Client: The target is sporulation initiation phosphotransferase F from Halobacillus.

Target sequence: MTNRILIVDDQPGIRLLLEEILKTEGYETICAKTGREACDLVEAHDLDLIIMDYNLPVMHGREVLHYLEEMDFHSSVIIITGASKDSMEKEADYSFVTDIITKPFDIHNLKEMVNGTLIHSRS

Starting nanobody, numbered sequentially along the chain: QVQLQESGGGLVQAGGSLRLSCAASGRTSSLTGMGWFRQAPGKEREFVATVRLSRGLIVYADFVKGRFTLSRDNAKNMVYLQMNSLKPEDTAVYYCGAQGRLGNLIRERNYAYWGQGTQVTVSS

Consultant: Every structure here is a computed model, and every binding outcome is a prediction, not a measurement.

Client: What happens when the binder's Arg52 is changed to Met?

Consultant: Predicted affinity decreases. Arg52, in CDR2, forms a salt bridge with the target's Glu43. Methionine is long and flexible but uncharged, so losing that pairing is the likely cost, although the mutant cannot be placed reliably on the target. The starting design stays as the template, the best design so far, on which the next mutant is built.

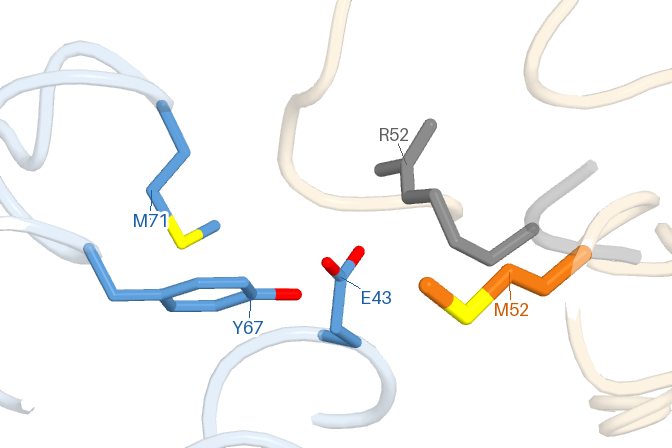
Arg52 to Met is shown near target Glu43, Tyr67 and Met71, with the old side chain gray, the new one orange and the target's residues blue. In every panel, a dashed line is a polar contact in that particular model; only those that persist from model to model count as bonds in the text.

Client: What about Arg55 to Ala together with Gly103 to His?

Consultant: This mutant is predicted to bind more weakly. In CDR2, Arg55 forms salt bridges with target Asp40 and Glu43 and a hydrogen bond to Tyr67, despite lying near the positive Arg36. Gly103, in CDR3, only grazes target Glu43 and Met71. Alanine cannot supply arginine's polar contacts, and histidine may crowd the loop, but the mutant's placement is uncertain and either could be responsible.

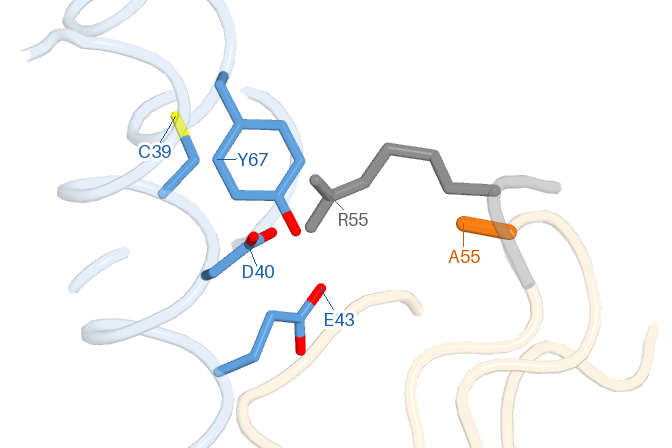
Arg55 to Ala is shown with target Cys39, Asp40, Glu43 and Tyr67.

Client: How does Leu105 to Ser fare?

Consultant: It is predicted to be strongly deleterious. Leu105, in CDR3, rests against target Glu43, and their backbones share a hydrogen bond. No dependable binding arrangement emerges with serine. Since serine could still make the backbone bond, the leucine side chain probably matters, perhaps by holding the loop in place.

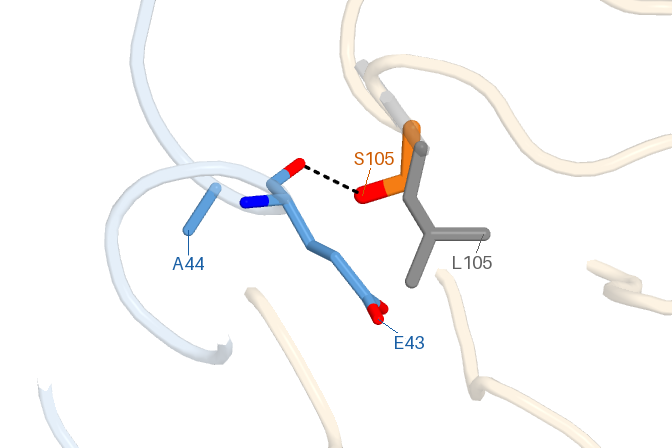
Leu105 to Ser is shown beside target Glu43 and Ala44.

Client: And Leu105 to Asn with Ile106 to Leu?

Consultant: Predicted affinity falls sharply. In the template, Ile106 lies against target Ala44 and His45, extending the contact that Leu105 makes with Glu43. Asparagine makes this nonpolar stretch more polar, and leucine changes its branching. Either may spoil the fit, though the new contacts are unresolved.

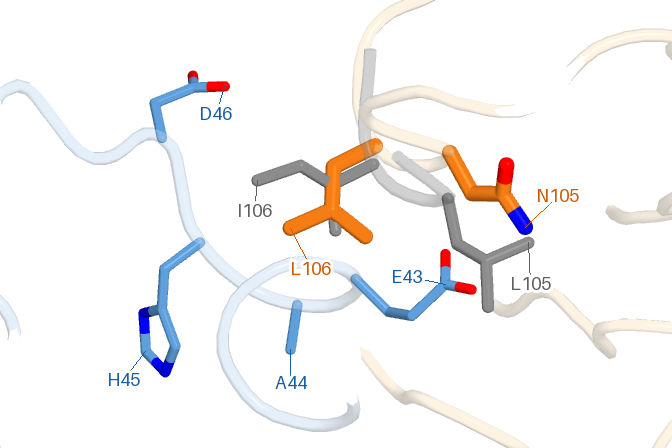
Leu105 to Asn and Ile106 to Leu are overlaid on the template's pose, with target Glu43, Ala44, His45 and Asp46.

Client: What do Ser29 to Phe and Arg109 to Glu do together?

Consultant: They are predicted to strengthen binding, and this mutant becomes the template. Neither position 29 in CDR1 nor position 109 in CDR3 keeps a consistent contact with the target, before or after, so contacts do not explain the gain. An effect on loop shape is possible, but neither mutation can be credited alone.

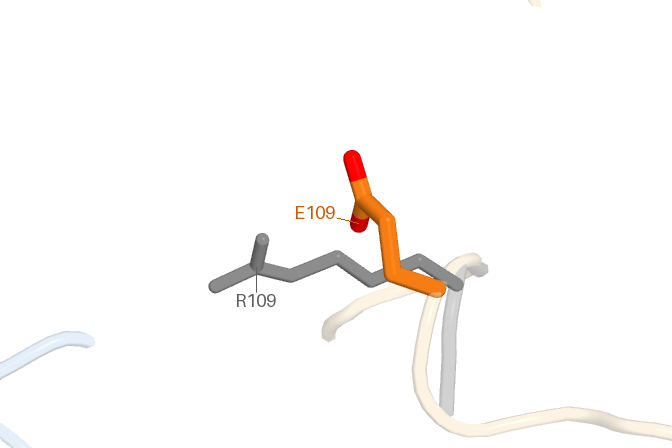
Arg109 to Glu is shown, with no target residue near enough to draw.

Client: What about Arg52 to Tyr with Arg55 to Asp?

Consultant: That pair is predicted to weaken binding greatly. In the current template, Arg52 pairs with target Glu43 and Arg55 with target Asp40. Tyrosine removes a positive charge, while aspartate brings a negative one toward this acidic helix. The mutant has no trustworthy pose, but lost attraction and added repulsion are plausible causes.

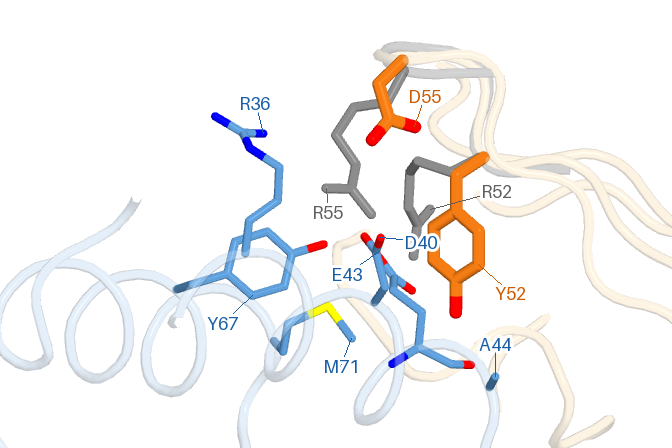
Arg52 to Tyr and Arg55 to Asp are superimposed on the template's pose, with target residues including Arg36, Asp40, Glu43 and Tyr67.

Client: Suppose Arg55 to Asp comes with Leu105 to Ile instead?

Consultant: This mutant is also predicted to bind far more weakly, and its position on the target is unclear. Aspartate might seem to suit the target's nearby Arg36, but it gives up the salt bridge to Asp40 and could repel that residue. Isoleucine remains nonpolar, yet branches closer to the backbone and may fit less well against target Glu43. Their effects cannot be separated.

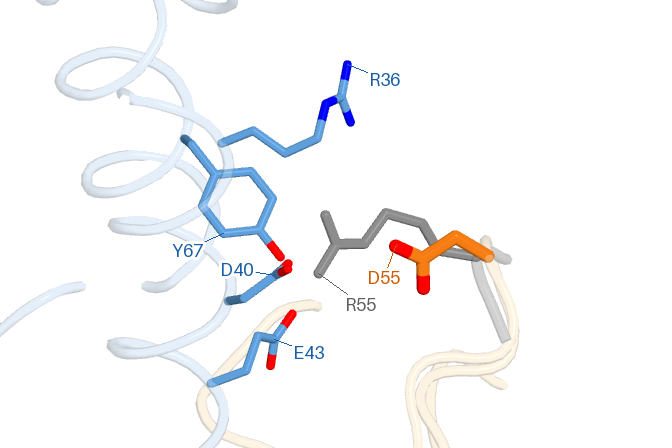
Arg55 to Asp is laid onto the template's pose, with target Arg36, Asp40, Glu43 and Tyr67.

Client: How about Val59 to Asn and Arg107 to Lys?

Consultant: There is a large decrease in predicted affinity. Val59, in CDR2, sits against target Ala44, a small nonpolar surface that asparagine may suit poorly. Arg107, in CDR3, lies along target Asp46 and forms a salt bridge with it. Lysine keeps the charge with a different reach and shape. The model leaves the new contacts unsettled, and either mutation could carry the loss.

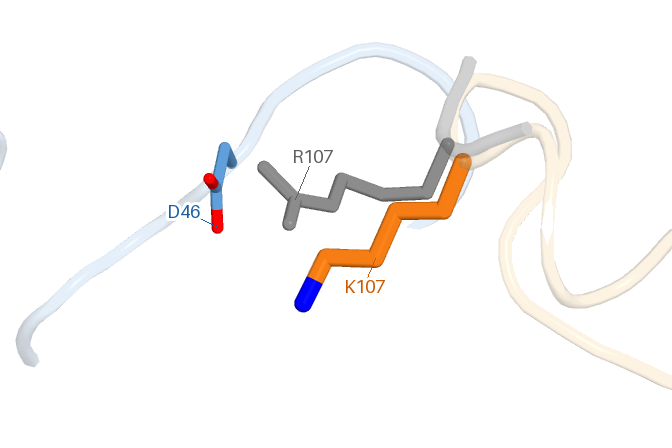
Arg107 to Lys is shown next to target Asp46.

Client: What follows from Leu57 to Pro with Arg107 to Pro?

Consultant: The combination is predicted to be highly deleterious. Leu57, in CDR2, leans on target Asp40 and Glu43, while Arg107 pairs with target Asp46. Proline offers neither leucine's reach nor arginine's charge, and its ring restricts the backbone. Either loop could be distorted, although there is no reliable complex to show it.

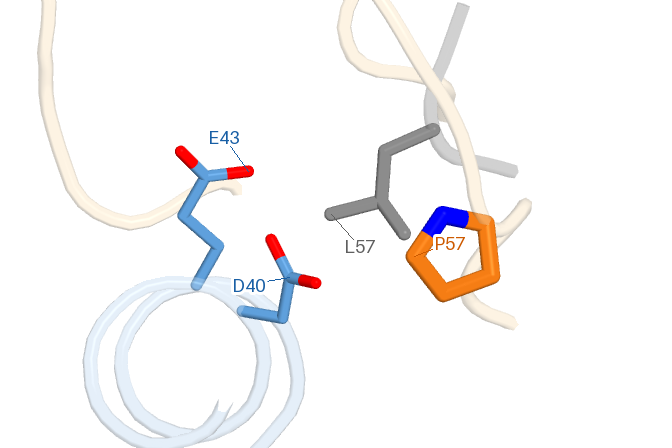
Leu57 to Pro is shown with target Asp40 and Glu43.

Client: And Leu102 to Lys with Arg107 to Asn?

Consultant: This mutant is predicted to bind more tightly, so both mutations enter the template. In CDR3, Leu102 contacts target Glu70 and Met71, whereas Lys102 lies against Asp72. Asn107 replaces the salt bridge to target Asp46 with a hydrogen bond, and the binder's Gly103 gains a backbone hydrogen bond with target Met71. Lysine plausibly suits these acidic surroundings, though its share of the gain is not isolated. In this combination, position 107 can evidently do without a positive charge.

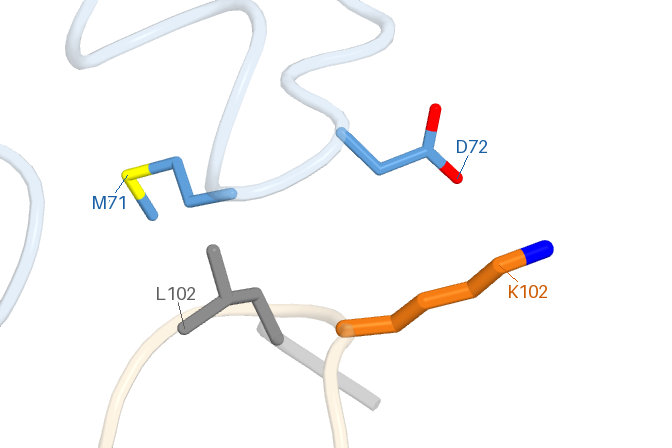
Leu102 to Lys is shown with target Met71 and Asp72, the earlier binder overlaid on the new pose.

Client: What about Leu105 to Asn with Ile106 to Val?

Consultant: Predicted affinity drops steeply, with no well-defined bound arrangement. Valine shortens the side chain facing target Ala44 and His45, and asparagine replaces the leucine beside Glu43. Every mutant that replaces Leu105 has suffered a large predicted loss, which points toward that position without clearing valine.

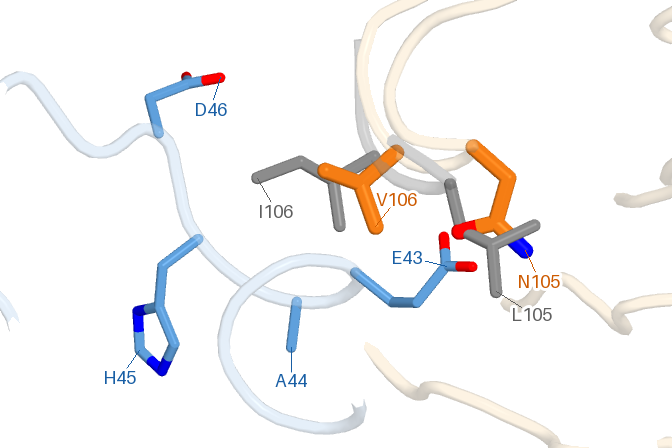
Leu105 to Asn and Ile106 to Val are placed on the template's pose, with target Glu43, Ala44, His45 and Asp46.

Client: What does Gly103 to Leu do?

Consultant: It is predicted to weaken binding severely. The backbone hydrogen bond to target Met71 disappears, and leucine only brushes Glu43 and Met71. Glycine can adopt backbone angles that are difficult for other residues, so the loop may need its flexibility or its small size. That would also fit the earlier mutant containing His103.

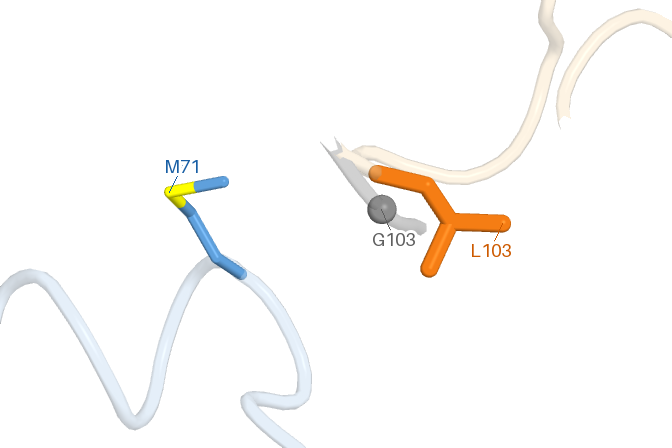
Gly103 to Leu is shown beside target Met71.

Client: How does Ser54 to Asp turn out?

Consultant: It is predicted to be beneficial and is carried into the template. Neither residue at this CDR2 position holds a lasting contact with the target. Elsewhere, the binder's Lys102 gains a salt bridge with target Glu70, while Gly103 loses its backbone bond to Met71. The benefit may therefore be indirect. It also suggests that losing this backbone bond is not the whole explanation for the Leu103 result.

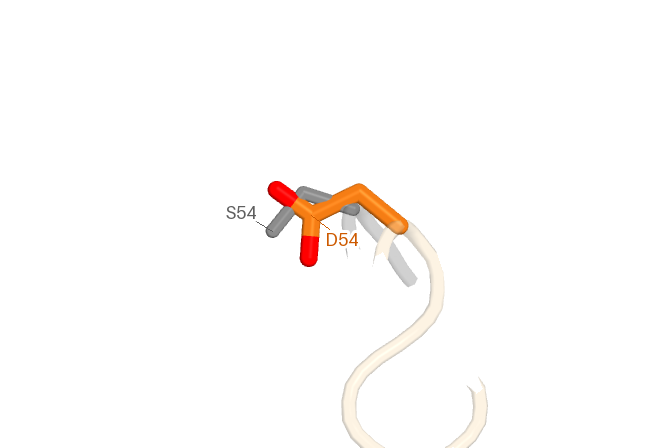
Ser54 to Asp is shown, with no target residue within drawing range.

Client: And Glu109 to Ser?

Consultant: That mutation is predicted to be neutral, and the template keeps Glu109. Neither side chain engages the target steadily. Glutamate itself appears dispensable, so the earlier gain may have come from adding Phe29, removing Arg109, or both.

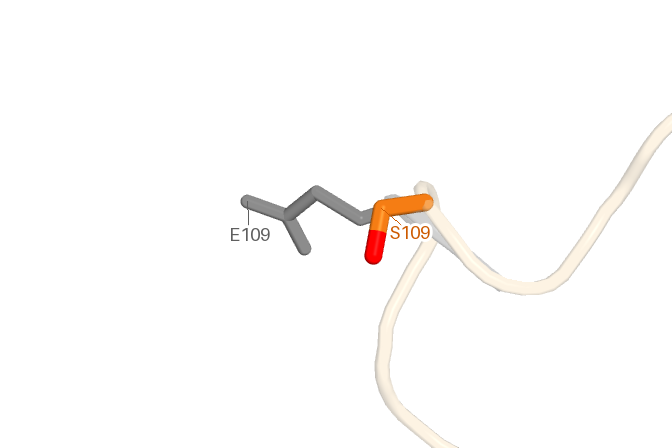
Glu109 to Ser is shown, with no target residue close enough to appear.

Client: What about Arg52 to Lys with Arg55 to Asn?

Consultant: Binding is predicted to be much weaker. In the template, Arg52 pairs with target Glu43, while Arg55 pairs with Asp40 and both touches and hydrogen bonds to Tyr67. Lysine keeps the charge but lacks arginine's broad hydrogen-bonding tip, and asparagine is short and neutral. Either could disrupt this network, though the mutant's own contacts cannot be assigned.

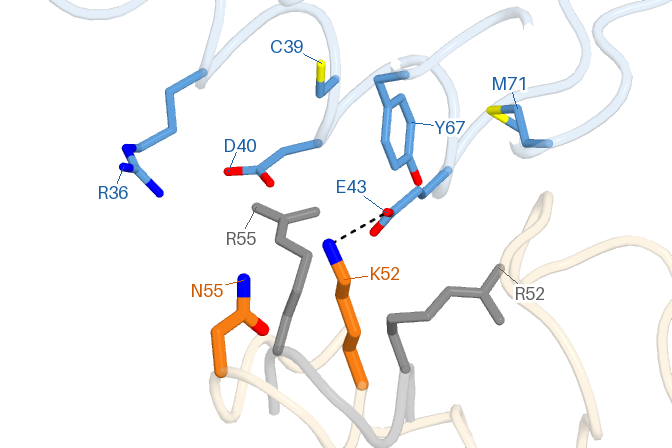
Arg52 to Lys and Arg55 to Asn are shown with target residues including Arg36, Asp40, Glu43 and Tyr67.

Client: Which design comes out best overall?

Consultant: It is the template carrying Ser29 to Phe, Ser54 to Asp, Leu102 to Lys, Arg107 to Asn and Arg109 to Glu. It is predicted to bind far more tightly than the starting nanobody, with moderate confidence in the modelled interface.

Final sequence: QVQLQESGGGLVQAGGSLRLSCAASGRTFSLTGMGWFRQAPGKEREFVATVRLDRGLIVYADFVKGRFTLSRDNAKNMVYLQMNSLKPEDTAVYYCGAQGRKGNLINEENYAYWGQGTQVTVSS

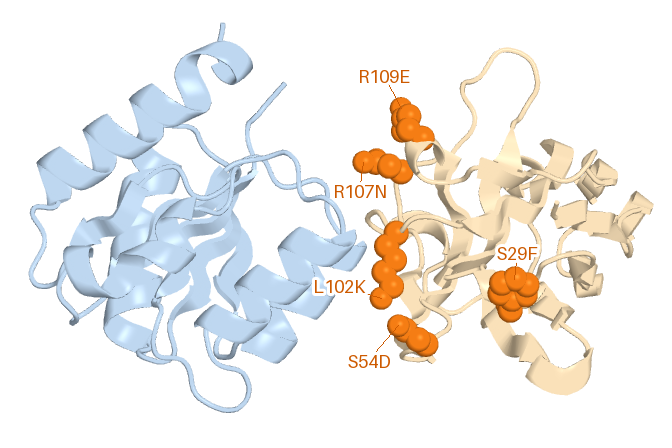
The whole final complex is shown with the target pale blue, the binder pale orange and side chains that differ from the start as orange spheres.

Client: So what does this target want from a binder?

Consultant: The predictions favor positive charge and close nonpolar packing against an acidic, largely helical surface. In CDR2, that means Arg52 facing target Glu43 and Arg55 facing Asp40 and Tyr67, supported by the binder's nonpolar Leu57 and Val59. In CDR3, they favor Leu105 and Ile106 along target Glu43 to His45, Asn104 and Asn107 hydrogen bonding to target Asp46, Lys102 reaching target Glu70, and glycine at 103.

Single mutations support Arg52, Gly103 and Leu105 most directly; the other preferences rest on paired mutations or, for Asn104, on modelled contacts alone. Placement seems to matter more than net charge, since acidic residues are accommodated at 54 and 109, outside the steady contacts. The predictions argue against replacing Arg52 or Arg55, adding bulk at 103 or substituting Leu105, and more tentatively against proline at the contacting loop positions.